Designing a minibinder against a Cohaesibacter DUF465 domain-containing protein

Target sequence: MYHETHMLREEFPQEVDKLQTLMLDDEEFLKLAAEYTEVNRKILQIEHEERHASDFHLEELKKLRLALKDQVAARLQH

Starting sequence of the 73-residue binder: MARRMIKKFQELLANDEALVQNFLVLREAYEFYMEQVKERGDLSEQEQRDVAELIEVFNEAEAKFNALEAAAQ

The site on the target was almost entirely helical. The binder's first helix lay against target Leu24 and formed salt bridges with target Asp25 and Glu27. Its second helix crossed a largely nonpolar patch of the target, including Val16, Met23, Leu30, Ala33 and Ala34, bordered by target Arg9 and Arg41. All structures and outcomes here were computed rather than measured, and real binding may differ.

1. With E28W included, the binder was predicted to underperform the starting design, which remained the current lead. Binder Glu28, on the second helix, had touched target Met7 and hydrogen-bonded to the backbone of target Leu8 and Arg9. Tryptophan instead lay against target Arg9, Val16, Leu19 and Met23, and binder Glu35 lost its salt bridge to Arg9. The added nonpolar contact apparently did not repay the loss of a smaller, polar side chain.

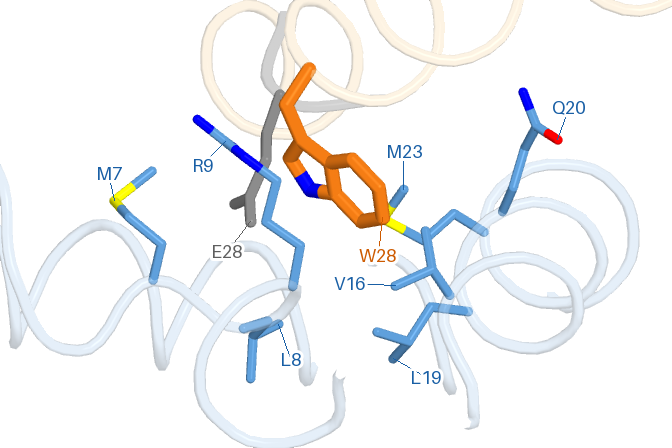
E28W, with the old side chain in gray, the new one in orange and target residues, including Met7, Arg9 and Met23, in blue. Only one of the repeated predictions is pictured each time, with dashes for its possible hydrogen bonds; only those that persist from model to model count as bonds in the text.

2. The K8I variant was assessed next, and its predicted binding was weaker than the current lead's. On the first helix, binder Lys8 had rested against target Leu24 while pairing with target Glu27. Isoleucine kept only the Leu24 contact. Although a salt bridge appeared elsewhere, between binder Arg27 and target Glu4, the result suggested that lysine's charged tip mattered.

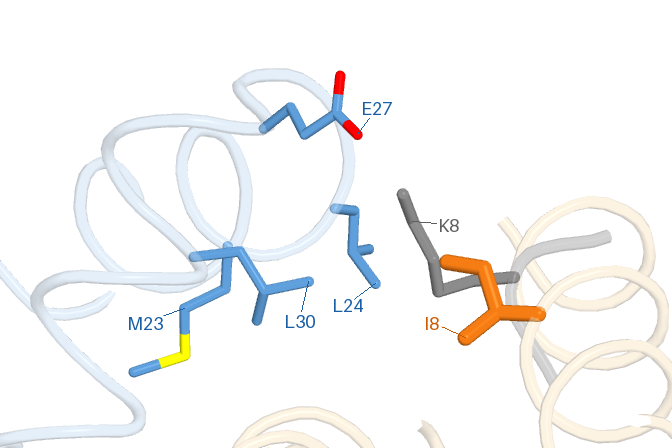
K8I beside target Met23, Leu24, Glu27 and Leu30.

3. Were E31W adopted, the target was expected to be held about equally tightly. Binder Glu31, on the second helix, had only grazed target Arg9, whereas tryptophan reached target Met7. Binder Glu28 lost its hydrogen bond to the Arg9 backbone, and binder Glu11 no longer sat near the like-charged target Glu27. Gains and losses may have cancelled, and the mutation was not kept.

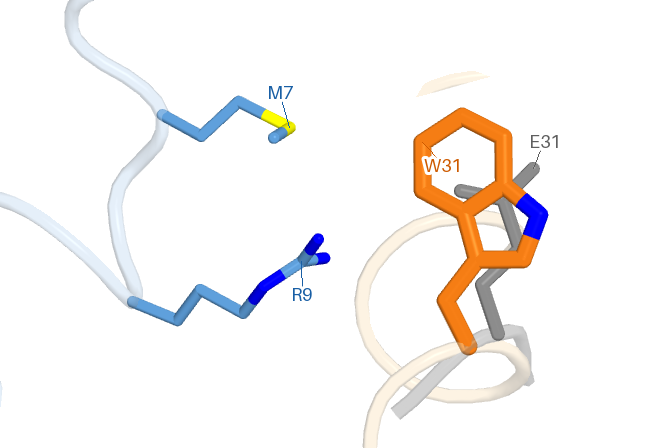
E31W with target Met7 and Arg9.

4. What E35Y did to predicted binding was leave it much as it was. Binder Glu35, further along the second helix, had formed a salt bridge with target Arg9, while tyrosine found no lasting partner. That bridge therefore seemed to contribute little, as is common for ion pairs exposed to water. Glu35 stayed.

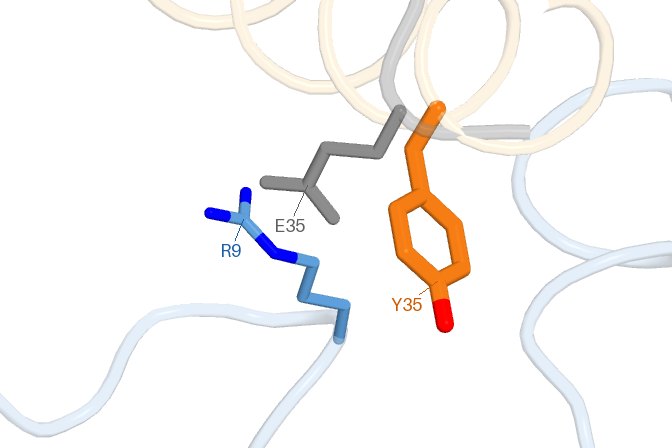
E35Y with target Arg9.

5. For V51L, the predicted outcome was essentially no change in affinity. Neither valine nor leucine at this position on the binder's third helix made sustained contact with the target, which probably explained the indifference. A salt bridge appeared between binder Arg27 and target Glu4 without evident benefit, and the starting design remained the current lead.

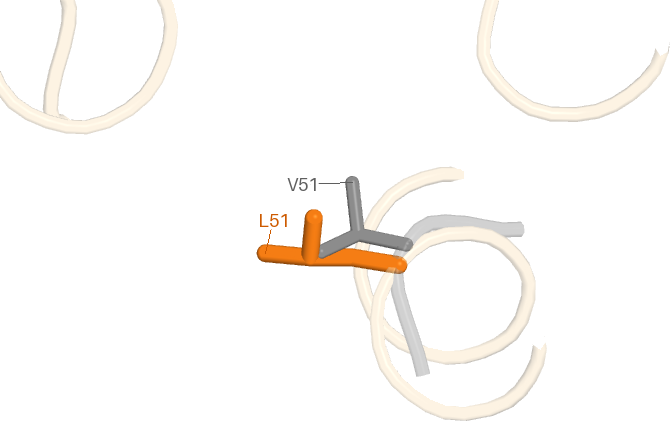
V51L, with no target residue close enough to be drawn.

6. With M5K/Q21A included, the binder was predicted to fall far short of the current lead. Lysine at binder position 5 kept methionine's contact with target Leu24, and binder position 21 only brushed target Ala34 before and after. However, binder Met1 left target Leu24, and binder Lys8 lost its bridge to target Glu27. A new charge beside a nonpolar residue may have unsettled the first helix, but neither mutation was tested alone.

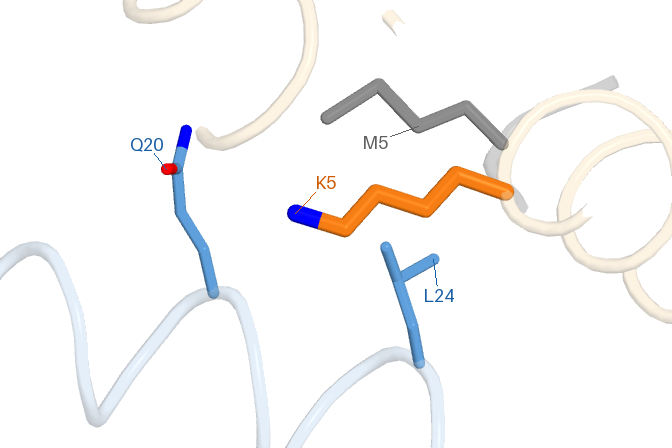
M5K beside target Gln20 and Leu24.

7. The L24R/V25F variant was assessed next, and its computed binding was far weaker than the current lead's. On the second helix, arginine kept binder Leu24's contact with target Arg41, now bringing like charges together, and paired with target Glu38. Binder Val25 had sat among target Met23, Ala33, Ala34 and Thr37; phenylalanine also reached target Leu8 and Leu30. Binder Glu28 and Ala29 lost their hydrogen bonds to the target, suggesting that the added bulk had shifted the helix.

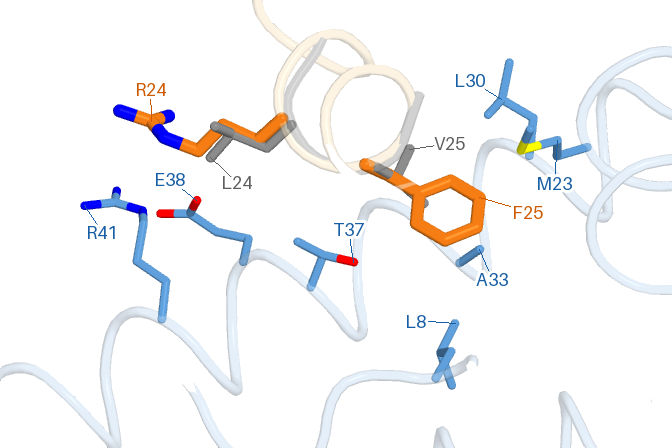
L24R/V25F among target Met23, Leu30, Thr37, Glu38 and Arg41.

8. Were L26Y adopted, the target was expected to be held far more weakly. Binder Leu26, on the second helix, had rested against target Leu30. The tyrosine variant could not be placed reliably on the target, so its contacts were unknown. A larger ring with a polar hydroxyl plausibly fitted this nonpolar spot poorly.

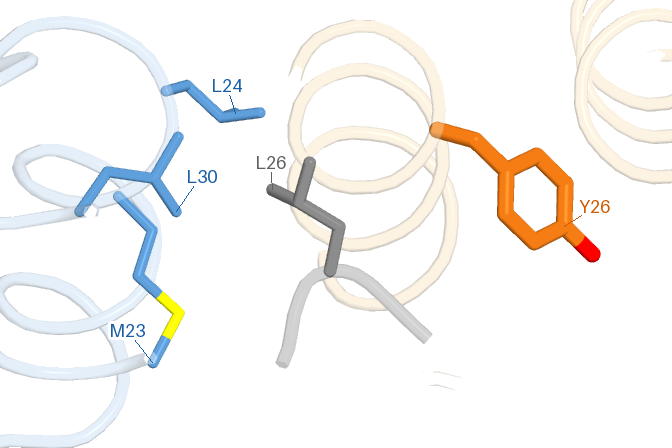
L26Y laid onto the earlier design's pose, with target Met23, Leu24 and Leu30.

9. What L24R alone did to predicted binding was strengthen it, and this variant became the current lead. Like leucine before it, binder Arg24 lay against target Arg41, despite their shared charge. Binder Glu28 lost its hydrogen bonds to the target backbone, and binder Glu35 its bridge to target Arg9, so the contacts did not readily explain the gain. Stacking of the arginines' flat guanidinium groups was one possibility. The result also implicated V25F in the earlier pair's decline.

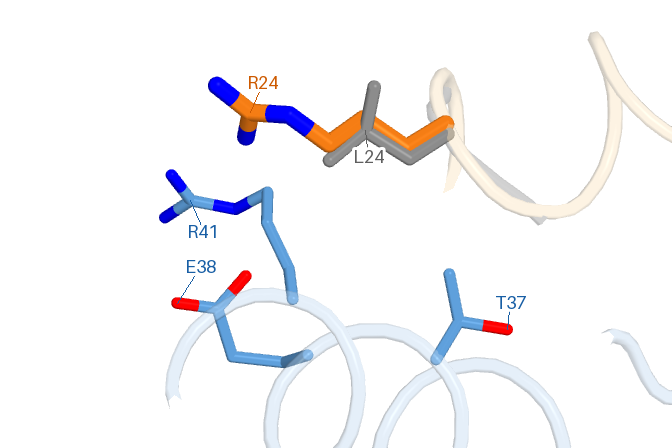
L24R beside target Thr37, Glu38 and Arg41.

10. For R24K, the predicted outcome was a large loss of affinity relative to the current lead. Lysine left a positive charge near target Arg41 but lost the close packing that both leucine and arginine had provided. A like charge thus seemed acceptable here only when the side chain also fitted against its neighbour. Binder Arg24 was retained.

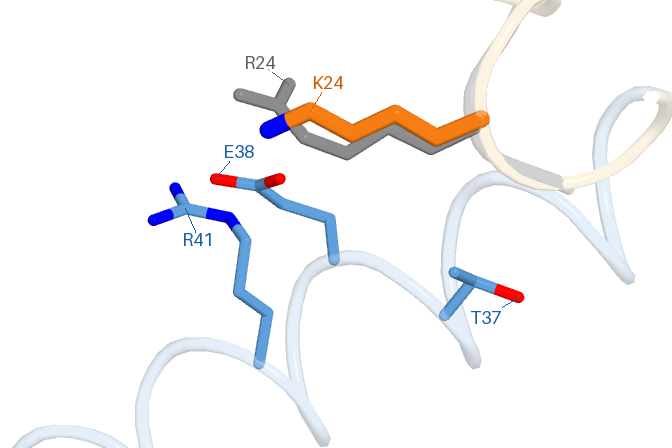
R24K beside target Thr37, Glu38 and Arg41.

11. With R4H/L26V included, the binder was predicted to underperform the current lead. On the first helix, binder Arg4 had paired with target Asp25; histidine touched target Leu24 instead. The shorter valine at binder position 26 scarcely reached target Leu30. Binder Val25 also lost contact with target Met23, and binder Phe32 with target Gln20. Either the missing salt bridge or the looser packing could have been responsible.

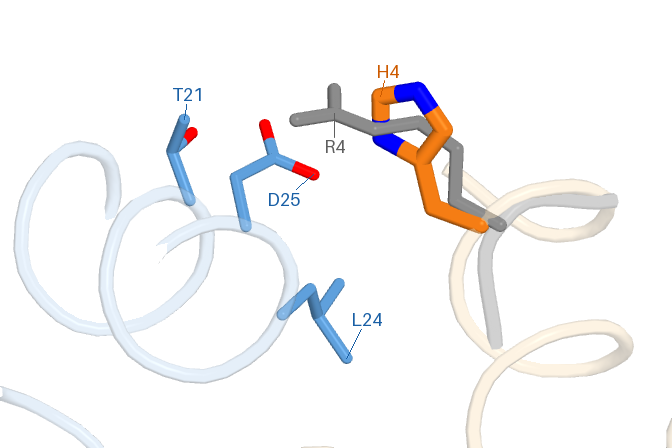
R4H with target Thr21, Leu24 and Asp25.

12. The F32M variant was assessed next, and its predicted binding was stronger than the current lead's, so F32M was carried forward with L24R. On the second helix, methionine kept phenylalanine's contacts with target Arg9, Val16 and Gln20 and added target Met23. Binder Glu28 regained its hydrogen bonds to the target backbone, although binder Val25 lost touch with target Thr37. A flexible nonpolar chain probably followed this surface better than a rigid ring.

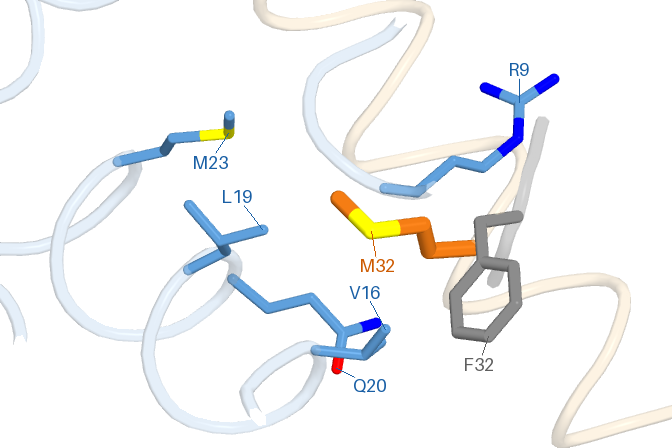
F32M among target Arg9, Val16, Leu19, Gln20 and Met23.

13. Were K8L adopted, the target was expected to be held more weakly than by the current lead. Leucine preserved the contact with target Leu24 but could not replace binder Lys8's salt bridge to target Glu27. New contacts from binder Arg4 to target Leu24 and binder Val25 to target Leu30 did not make up the difference. Together with K8I, this argued for a positive charge here.

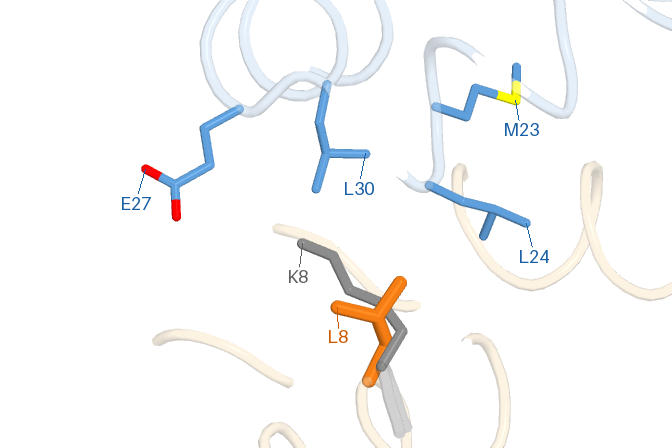
K8L beside target Met23, Leu24, Glu27 and Leu30.

14. What L26V/M32R did to modelled binding was weaken it greatly. Binder Leu26 had been touching target Met23 and Leu30, whereas valine only skimmed Leu30. Arginine at binder position 32 kept contact with target Arg9 but gave up Val16, Gln20 and Met23, and binder Glu28 again lost its hydrogen bonds to the target backbone. Reduced nonpolar packing was a likely cause, though each mutation's share was unknown.

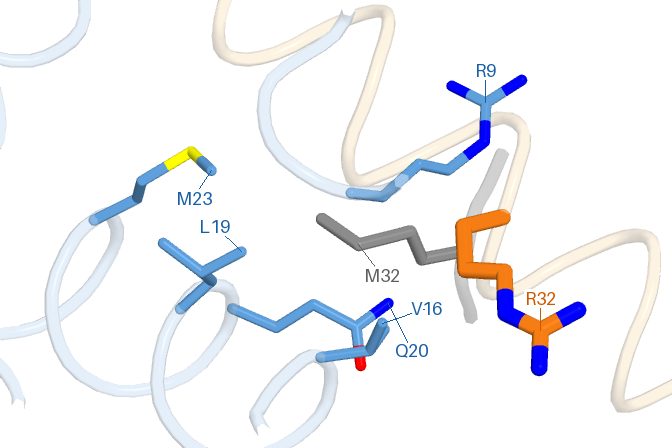
M32R among target Arg9, Val16, Leu19, Gln20 and Met23.

15. For R4N, the predicted outcome was about the same affinity as the current lead's. Binder Arg4's salt bridge with target Asp25 became a hydrogen bond from asparagine to the same residue. A polar partner for Asp25 therefore seemed sufficient, even without a charge. The mutation was not carried forward.

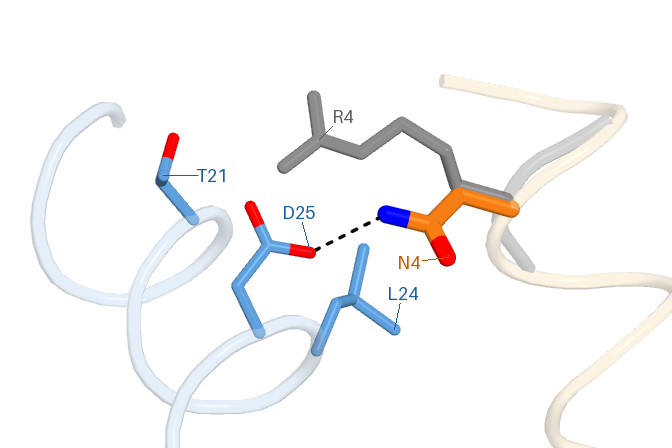
R4N with target Thr21, Leu24 and Asp25.

16. With E28Q included, the binder was predicted to track the current lead closely. Binder Glu28 had hydrogen-bonded to the backbone of target Leu8 and Arg9 and formed a salt bridge with Arg9. Glutamine gave these up, stayed against target Met7 and hydrogen-bonded to target Thr37. Unlike tryptophan, a polar residue of similar size apparently found an equivalent arrangement. Glu28 was kept.

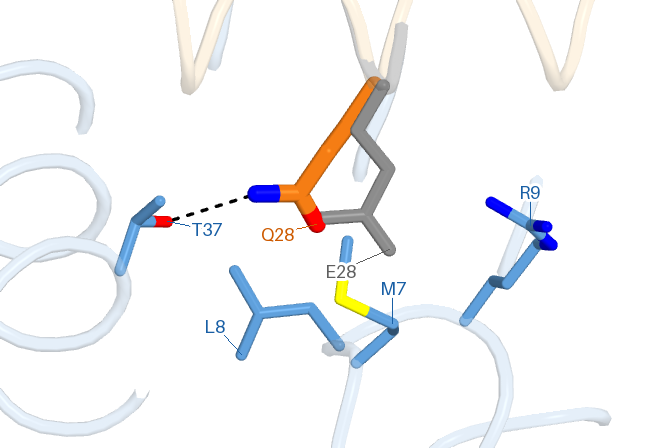
E28Q with target Met7, Leu8, Arg9 and Thr37.

17. The M32L variant was assessed next, and its computed binding was weaker than the current lead's. Leucine still touched target Arg9, Val16 and Gln20 but missed Met23. Target Arg9 also lost its salt bridges to binder Glu28 and Glu31, pairing with binder Glu35 instead. Nonpolar character alone seemed insufficient, and methionine's longer, unbranched shape probably mattered too.

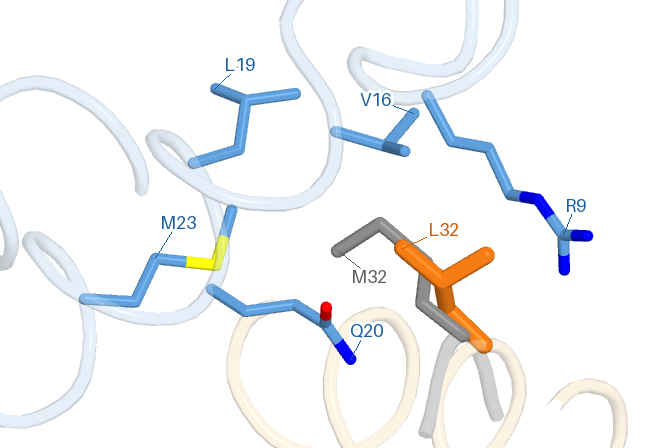
M32L among target Arg9, Val16, Leu19, Gln20 and Met23.

18. Were V25P/Y33R adopted, the target was expected to be held more tightly, and both mutations were kept. Binder Val25 had touched target Met23, Ala33 and Ala34; proline kept the alanines and exchanged Met23 for target Leu30 and Thr37. Binder position 33 only grazed target Gln20 as either tyrosine or arginine, while binder Met32 lost contact with target Met23. Proline often strains a helix, but its compact ring may have suited this patch. Neither mutation was tested alone, so the credit belonged to the pair.

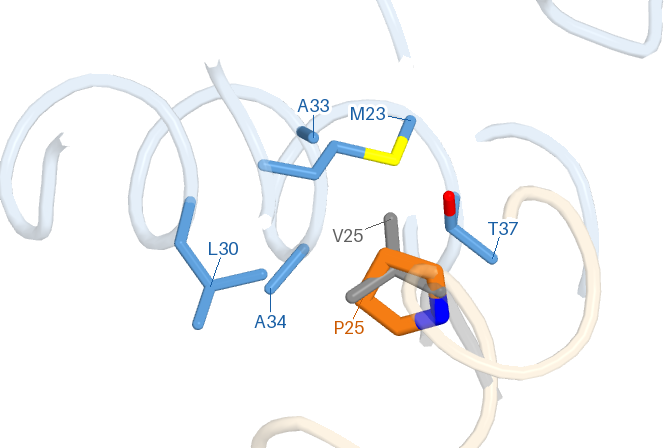
V25P among target Met23, Leu30, Ala33, Ala34 and Thr37.

The best design overall carried L24R/V25P/F32M/Y33R. It was predicted to bind far better than the starting design, with a confidently modelled interface.

Final sequence: MARRMIKKFQELLANDEALVQNFRPLREAYEMRMEQVKERGDLSEQEQRDVAELIEVFNEAEAKFNALEAAAQ

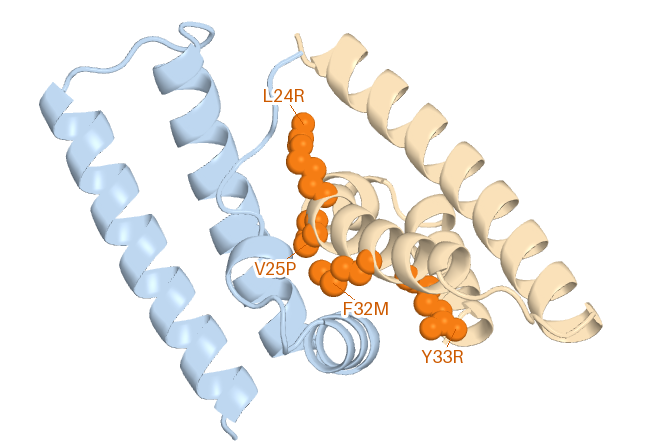
The whole final complex, with the target in pale blue, the binder in pale orange and side chains that differ from the start as orange spheres.

The predictions favored a binder whose second helix fitted closely against the target's nonpolar patch. At binder position 32, methionine against target Val16, Leu19 and Gln20 was preferred to phenylalanine or leucine. Binder position 26 did best with leucine against target Met23 and Leu30, and position 25 with a compact residue over target Ala33 and Ala34, the best being proline accompanied by binder Arg33. At binder position 24, arginine against target Arg41 surpassed leucine, and lysine was no substitute.

Around this core, the predictions favored binder Lys8 opposite target Glu27, arginine or asparagine at binder position 4 opposite target Asp25, and glutamate or glutamine at binder position 28. The best design also kept binder Met1 and Met5 against target Leu24, while the mutations tried at binder positions 31, 35 and 51 made little difference. The predictions argued against nonpolar replacements at binder position 8 and bulky aromatics at 26, 28 and probably 25. Lysine at 5, valine at 26 and arginine at 32 also looked unfavorable, though only on the evidence of paired mutations.